A protein surface that mixes positive and negative charges with a few hydrophobic side chains poses an awkward problem. A binder must displace water from charged groups and offer them suitable partners, while fitting closely against the nonpolar ones between them. Here that surface, made of helix, strand and loop, belongs to an HTH crp-type domain-containing protein from a Gemmatimonadota bacterium, and the binder is an antibody Fv.

The target sequence is: MSRRLRRVDEKVGSLVLLDVNGRVAQLLLDLADEAGSDKITRRLTHHTIAQMIGSSRETVSRTMRELVDRGYIEISRREILIRDRAALEASAGRS

The starting heavy and light chains are: VH: QVQLVQSGAEVKKPGESVKVSCKASGYTFTSYSLHWVRQAPGQGLEWMGWIVARRDNTQYNEKFKGRVTITADKSTSTAYMELSSLRSEDTAVYYCARAGPGRFYWGQGTTVTVSS VL: DIQMTQSPSSLSASVGDRVTITCKASQNDFLDLAWYQQKPGKAPKLLISSDNKLQSGVPSRFSGSGSGTDFTLTISSLQPEDFATYFCQQVVYTPSTFGQGTKVEIK

A model of the two together, with the target as the first chain:
């Protein structure tokens, strides 16, 4: 199998693993790592998150609700708190 | 289907503690947050806190911080809420509820009466 | 905390009336509201999820609408079994918060 075809297969596999759920999880983890804390105090609306990951606001809202409902994150007026980092990392494919 | 069955009504005196149980069935107990919400007579609903049993992650409403403890027993799929230093204004119906998606699934409620 | 301001706190109505209850959220980036009916001594019963999604087994006279910070529950033709307390809930922000409730009474 040529080297070029194997690279395409790897990219397709990576894109399949980075659905909206994975992209939201990755964004939240990147913001937390940048802040050096599991508290993300940068004020982000679901609309802003949607723009950053290339999705609709409605899809982001649904994804964020699932993360909240599963207890992976909390959302307050002033911050997003990562409550279960290992679970969020798994959602982002960071095992 | 999701079912939450709570322990029976309690009568307590000021200064005592109460512990309410909530046995869950119809879903994977460790996969969704379980919440406690109370309703004083003639009043609205007030969120108290939540737990996710997988890692015992908890969060409490600041109003109750220091008086409420939420725990879970994975082997029996049962959550508990303990409220200490009871006051007469703690008289309420206490509900457990499973979150998601976009709603709560409610237990039948447990009446706690605090009187001298 | 996200405040949910519900109005009116009570109303009196007759069978057949159109009833409208509003719920206003203190922030405008939130679109997910649930509406519940509660009768005395009973746990809340879900009527509407996701702002406007009617739950299975709930009569079609119930509808939800709204966006941004302003949401409405409508009962198009009030029936005897609809005399109850109604409230909204936001489920995204912690703590989860509820409207104060609207008691719908027989006129």
């Amino acid at each position: 199998m040529s080297r070029r075809l194997r690279r395409v297969d790897e990219k397709v596999g990576s894109l399949v693993l980075l659905d909206v759920n994975g992209r939201v999880a990755q964004l939240l983890l990147d913001l937390a790592d940048e802040a050096g804390s599991d508290k993300i105090t940068r004020r982000l609306t679901h609309h802003t998150i949607a723009q950053m990951i290339g999705s609709s606001r409605e899809t982001v809202s649904r994804t964020m609700r699932e993360l909240v409902d599963r207890g992976y994150i909390e959302i307050s007026r002033r911050e997003i708190l990562i409550r279960d980092r290992a679970a969020l990392e798994a959602s982002a494919g960071r095992s | 289907q999701v079912q939450l069955v709570q322990s029976g009504a309690e009568v307590k005196k000021p200064g005592e503690s109460v512990k309410v149980s909530c046995k869950a069935s119809g879903y994977t107990f460790t996969s969704y947050s379980l919440h406690w919400v109370r309703q004083a007579p003639g009043q609205g609903l007030e969120w108290m806190g939540w737990i996710v049993a997988r890692r015992d992650n908890t969060q409490y409403n600041e109003k109750f911080k220091g008086r409420v403890t939420i725990t879970a027993d994975k082997s029996t799929s049962t959550a508990y809420m303990e409220l200490s230093s009871l006051r007469s204004e703690d008289t309420a119906v206490y509900y457990c509820a499973r979150a998601g998606p976009g709603r709560f699934y409610w237990g039948q409620g447990t009446t706690v009466t605090v009187s001298s | 905390d996200i405040q949910m301001t519900q109005s009116p706190s009570s109303l009196s109505a007759s069978v057949g009336d159109r009833v409208t209850i509003t719920c206003k959220a203190s922030q405008n980036d939130f679109l997910d509201l649930a509406w519940y009916q509660q009768k005395p001594g009973k746990a809340p019963k879900l009527l509407i999820s996701s702002d406007n999604k009617l739950q299975s087994g709930v009569p079609s006279r119930f509808s939800g609408s709204g966006s941004g910070t302003d949401f409405t529950l409508t009962i198009s033709s009030l029936q005897p079994e609809d005399f109850a307390t109604y409230f909204c809930q936001q489920v995204v922000y912690t703590p989860s918060t509820f409207g104060q409730g609207t008691k719908v009474e027989i006129k």

Nothing here is measured: the structures are predicted, and each replacement's effect is inferred from how the prediction scores the interface. Numbering is sequential along each chain, not by an antibody scheme. Binder residues are labelled heavy or light, and all others belong to the target. Each design makes one replacement in the incumbent, the best design so far, and is compared with it.

Heavy G102E, in CDR-H3, is inferior to the starting design by the score. The glycine only grazes the target's R65 and D69, and the variant cannot be placed with confidence. Glutamate might pair with R65, but it also brings bulk and a negative charge near D69, and either could be the difficulty. The glycine stays.

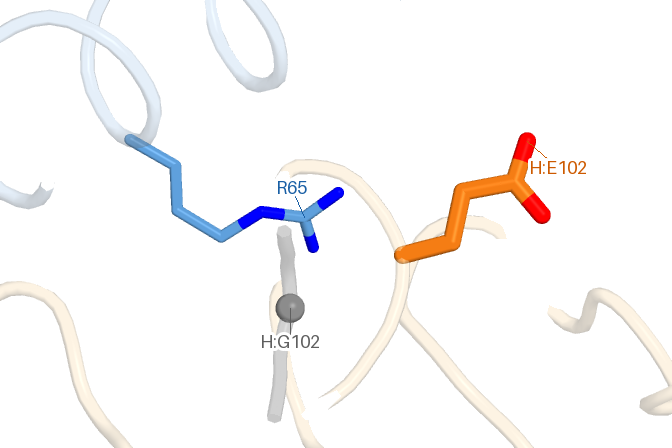
Heavy G102E near target R65, with the old residue in gray, the new in orange and the target in blue. Here and below, any dashes link polar atoms that lie close in one sampled model; only those that persist from model to model count as bonds in the text.

Light Y93L, in CDR-L3, is predicted to be severely damaging. Tyrosine rests against I75 and S76 on a target strand, whereas leucine leaves the binding mode uncertain. Leucine looks a natural partner for isoleucine, so the result suggests that hydrophobicity alone is not enough here. It is not kept.

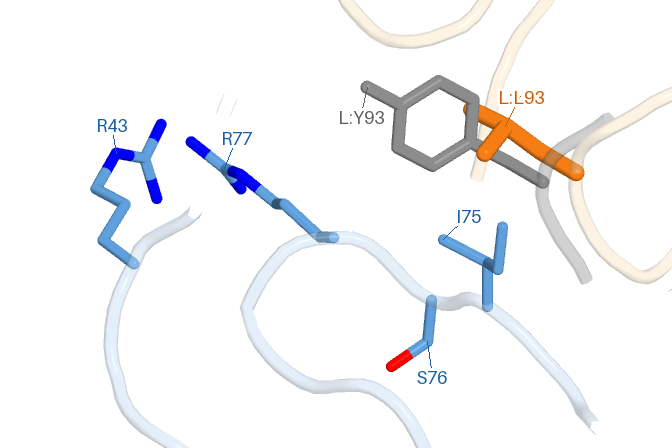
Light Y93L with target R43, I75, S76 and R77.

Heavy R55P, in CDR-H2, is predicted to be tolerated, scoring about level with the incumbent. Arginine lies against the target's D84 and forms a salt bridge with it; proline makes no consistent contact. The bridge may be worth little, as often happens when water competes for both charges. A tie leaves the incumbent in place.

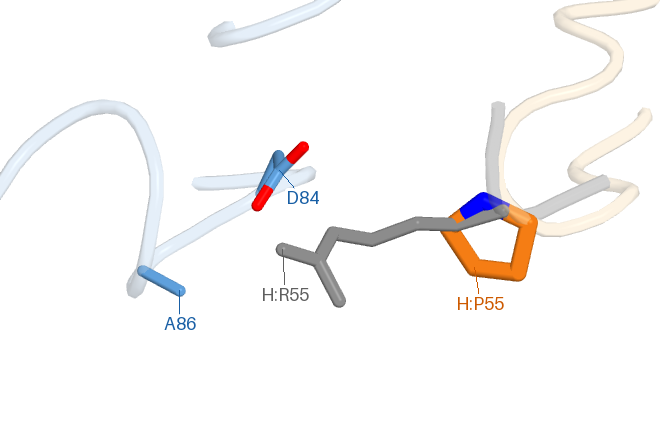
Heavy R55P with target D84 and A86.

Next door, heavy R54T is inferior by the score and is dropped. This arginine only brushes D84, yet threonine yields no reliable pose. So slight a contact does not explain the loss, though the arginine could contribute longer-range attraction or support the loop's shape.

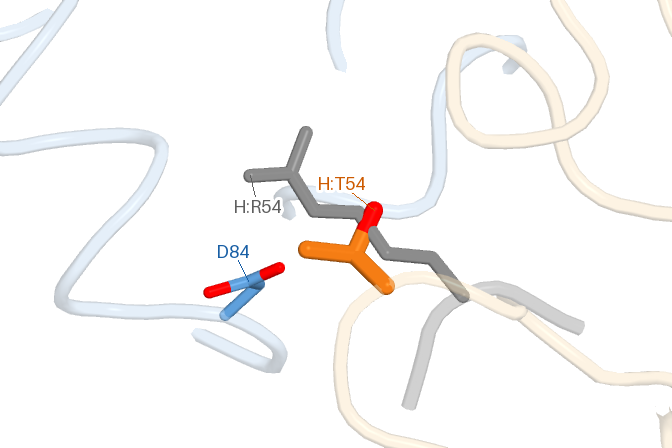
Heavy R54T beside target D84.

Light Y93H is superior by the score and becomes the incumbent. Histidine keeps the packing on I75 and gives up that on S76. Meanwhile CDR-L1 gains contacts: light Q27 hydrogen-bonds to R78, and light F30 settles against L44 and I80. A smaller polar ring may let the neighbouring loop seat itself better, so the benefit need not lie at the replaced residue.

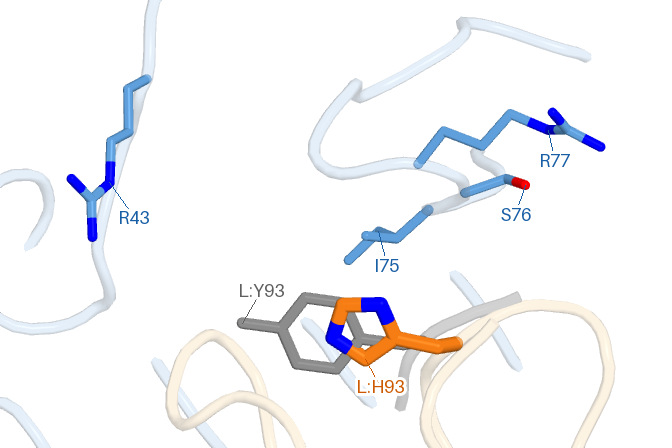
Light Y93H with target R43, I75, S76 and R77.

For light D29Q, in CDR-L1, the prediction is severe damage. Aspartate forms a salt bridge with the target's R43, and with the longer, neutral glutamine no confident complex emerges. Lost charge pairing is a plausible cause, although a change in the loop's conformation could also contribute. Aspartate is retained.

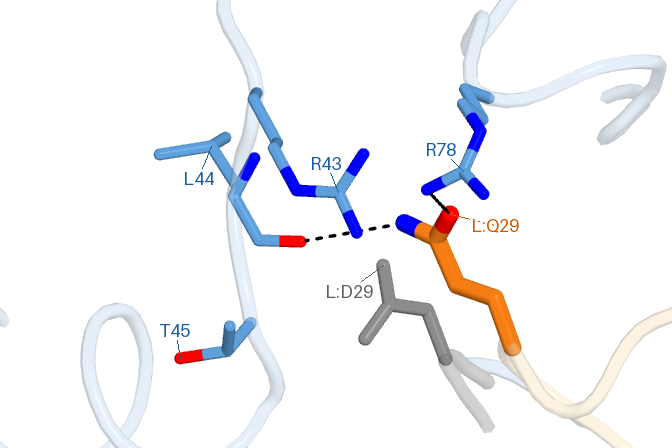
Light D29Q with target R43, L44, T45 and R78.

Light H93N scores much the same as the incumbent and is predicted to be tolerated. Asparagine scarcely reaches I75, and the contacts of light Q27 with R78 and light F30 with I80 disappear. Neither those contacts nor a ring therefore seems essential. Tyrosine, histidine and asparagine can all hydrogen-bond while leucine cannot, which suggests a preference for polarity, perhaps in a compact form. Histidine stays.

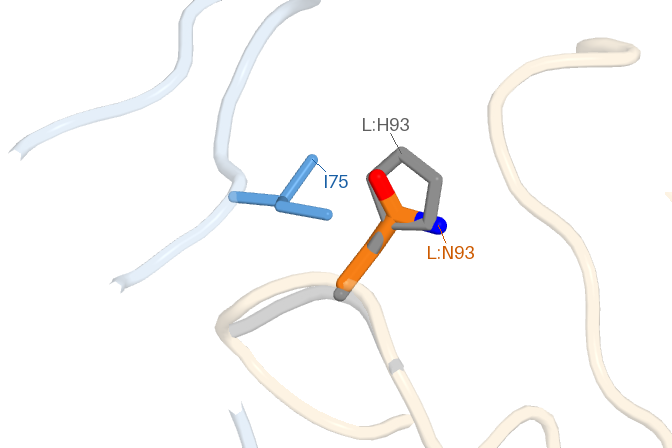
Light H93N beside target I75.

Light D29R is inferior by the score. The bridge to R43 goes, and the antibody adopts a different pose. There the arginine forms salt bridges with the target's D33 and D38, lies on G36 and S37, and makes a backbone hydrogen bond with D38, but also approaches the like-charged R85. A longer list of contacts at one residue does not make a better interface. Both replacements suggest that the short, acidic aspartate suits this position, and it remains.

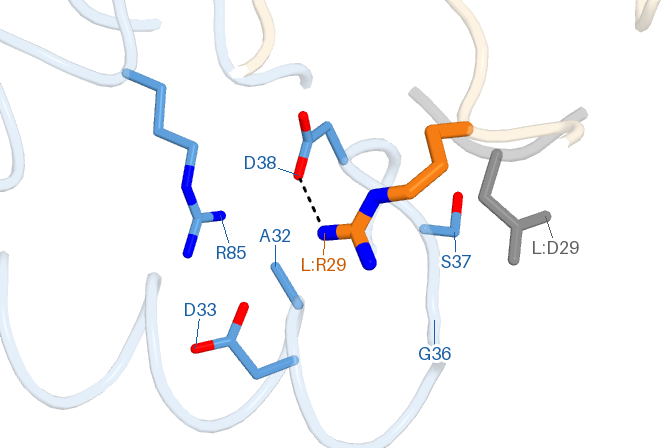
Light D29R, with the old binder laid onto the new pose, among target D33, G36, S37, D38 and R85.

Light K53M, in CDR-L2, makes no appreciable difference to the score. Lysine forms a salt bridge with the target's E58, while methionine, similar in length but uncharged, finds no lasting partner. This ion pair appears dispensable, but removing it gains nothing, so the incumbent is unchanged.

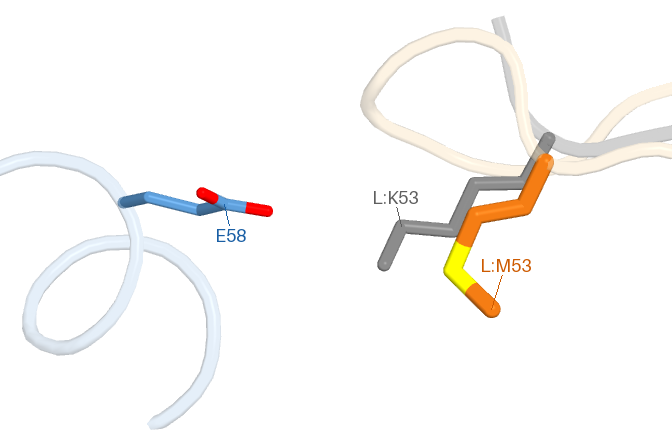
Light K53M beside target E58.

Heavy S33Y, in CDR-H1, is predicted to be highly damaging and is discarded. Serine holds the backbone of the target's D69 through two kinds of hydrogen bond, one from its own backbone and one from its side chain. Tyrosine gives no trustworthy pose. Such bonds require a close approach, and a large ring probably cannot fit where the small hydroxyl does.

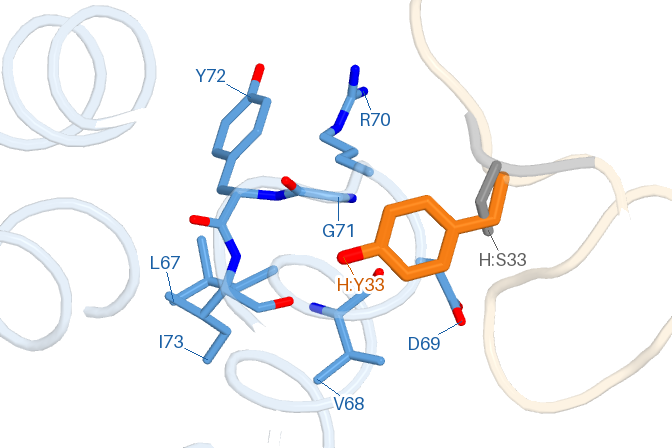
Heavy S33Y, laid onto the earlier design's pose, with target residues L67 through I73.

In the same loop, heavy S31Q is predicted to be tolerated, with the score essentially unmoved. Serine in the incumbent and glutamine in the variant both just skim R70. This side chain probably has room to point into solvent, so extra length neither helps nor hurts. Serine is kept.

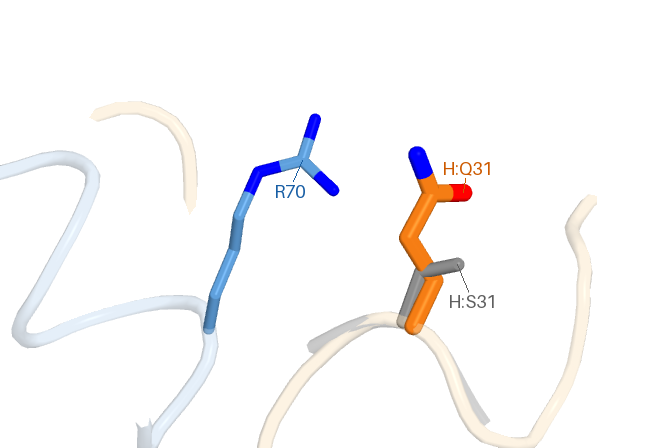
Heavy S31Q beside target R70.

Heavy R55I is predicted to be advantageous and gives a new incumbent. Isoleucine preserves the packing against D84 without the salt bridge. Proline, which lost both, merely tied in the earlier background. Together these results suggest that close contact is useful here and charge is not: isoleucine may supply the contact without the cost of dehydrating and immobilizing an arginine.

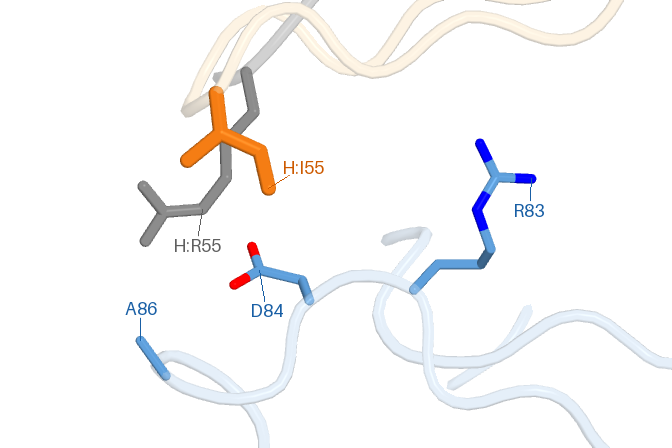
Heavy R55I with target R83, D84 and A86.

With light V92I, in CDR-L3, the design is neither superior nor inferior by the score. Both side chains nestle against R65 and I75, a reminder that arginine's hydrocarbon stem can serve as a packing surface. The extra carbon seems to fit without adding anything useful, and valine stays.

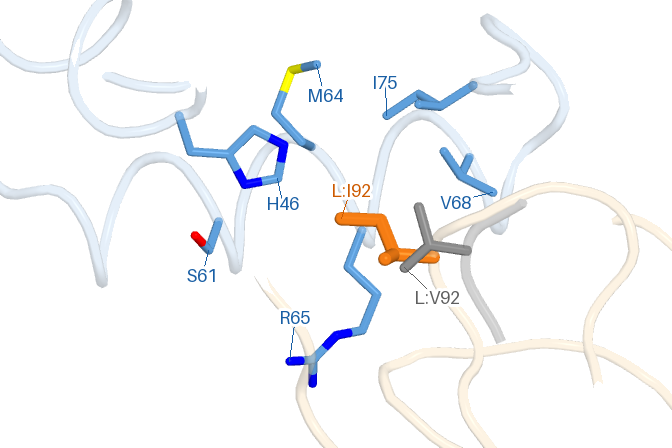
Light V92I with target H46, S61, M64, R65, V68 and I75.

Light V91I is predicted to be tolerated but no better, and is not carried forward. Either residue makes only glancing contact with V68 and D69. The variant also loses the bridge between light D29 and R43 at no evident cost, so that bridge alone is unlikely to explain why replacing light D29 is damaging.

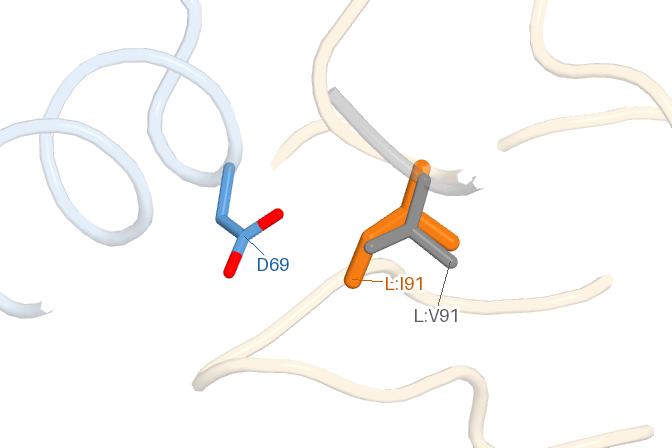
Light V91I beside target D69.

By the score, heavy T58W in CDR-H2 is inferior. Its backbone hydrogen bond to R83 survives, and the large ring adds no contact of its own. Nearby, heavy N57 gains a hydrogen bond to R83 while heavy Q59 loses one to E74. The bulk may disturb these neighbours, though the exchange does not clearly account for the result. Threonine remains.

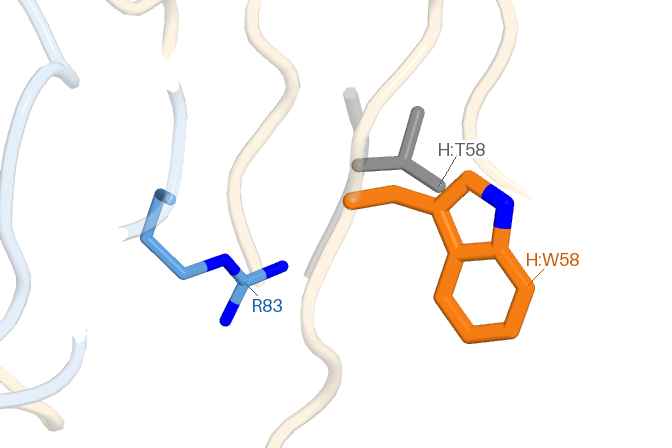
Heavy T58W beside target R83.

Heavy V52S, also in CDR-H2, proves superior by the score and takes over as the incumbent. Valine lightly touches R70 and G71, and serine only R70. The larger changes are elsewhere: heavy W50 gains packing on G71 and a hydrogen bond to E74, both seen in the starting design, and heavy R54 comes to rest on A87. Hydrogen bonds from heavy T58 to R83 and heavy Q59 to E74 are lost. The smaller, polar residue may give the loop room to settle and bring the tryptophan closer.

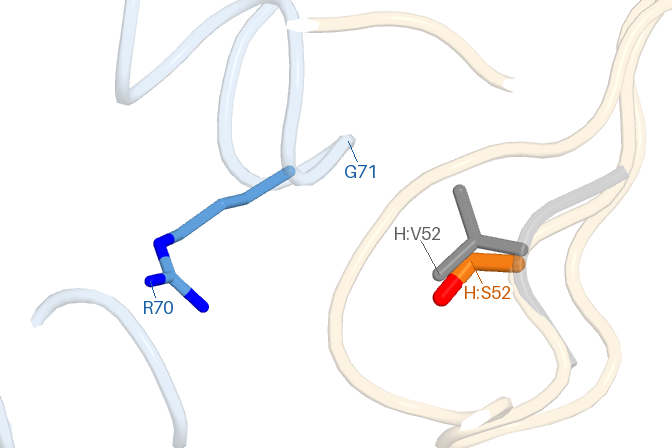
Heavy V52S with target R70 and G71.

The best design overall combines heavy V52S/R55I with light Y93H. It is far superior to the start by the score, and its interface is predicted with confidence.

Its sequences are: VH: QVQLVQSGAEVKKPGESVKVSCKASGYTFTSYSLHWVRQAPGQGLEWMGWISARIDNTQYNEKFKGRVTITADKSTSTAYMELSSLRSEDTAVYYCARAGPGRFYWGQGTTVTVSS VL: DIQMTQSPSSLSASVGDRVTITCKASQNDFLDLAWYQQKPGKAPKLLISSDNKLQSGVPSRFSGSGSGTDFTLTISSLQPEDFATYFCQQVVHTPSTFGQGTKVEIK

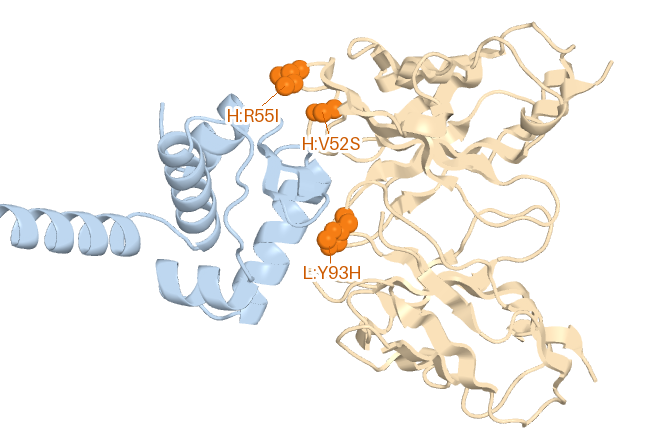
The final complex, with the target in pale blue, the binder in pale orange and the side chains that differ from the start as orange spheres.

The predictions favor a binder that closely grips the helix carrying the target's R65, E66, D69 and R70. Heavy S33 and heavy G102 both hydrogen-bond to D69, and each fares better than the larger replacement tried. Heavy Y32 hydrogen-bonds to E66 and R70, and light D32 pairs with R65. On the adjoining strand, heavy W50 and light T94 engage E74, with light T94 also bonding to I75 and S76, while light F30 covers the target's L44 to H46. These four binder positions are untested, so the case for them rests on modelled contacts alone.

Around that core, the predictions favor a compact polar residue at light 93 and valine or isoleucine at light 92, both against I75. In CDR-H2 they favor a small serine at heavy 52, a nonpolar isoleucine at heavy 55 against D84, and arginine at heavy 54, which bridges to D84 in the final model. Aspartate is preferred at light 29, although it makes no steady contact in that model. Heavy 31, light 53 and light 91 accept the alternatives tried.

The changes to avoid are large aromatics at heavy 33 and heavy 58, glutamate at heavy 102, threonine at heavy 54, leucine at light 93, and glutamine or arginine at light 29. Despite its many charges, this target appears to reward close fit and well-placed hydrogen bonds more consistently than it rewards salt bridges.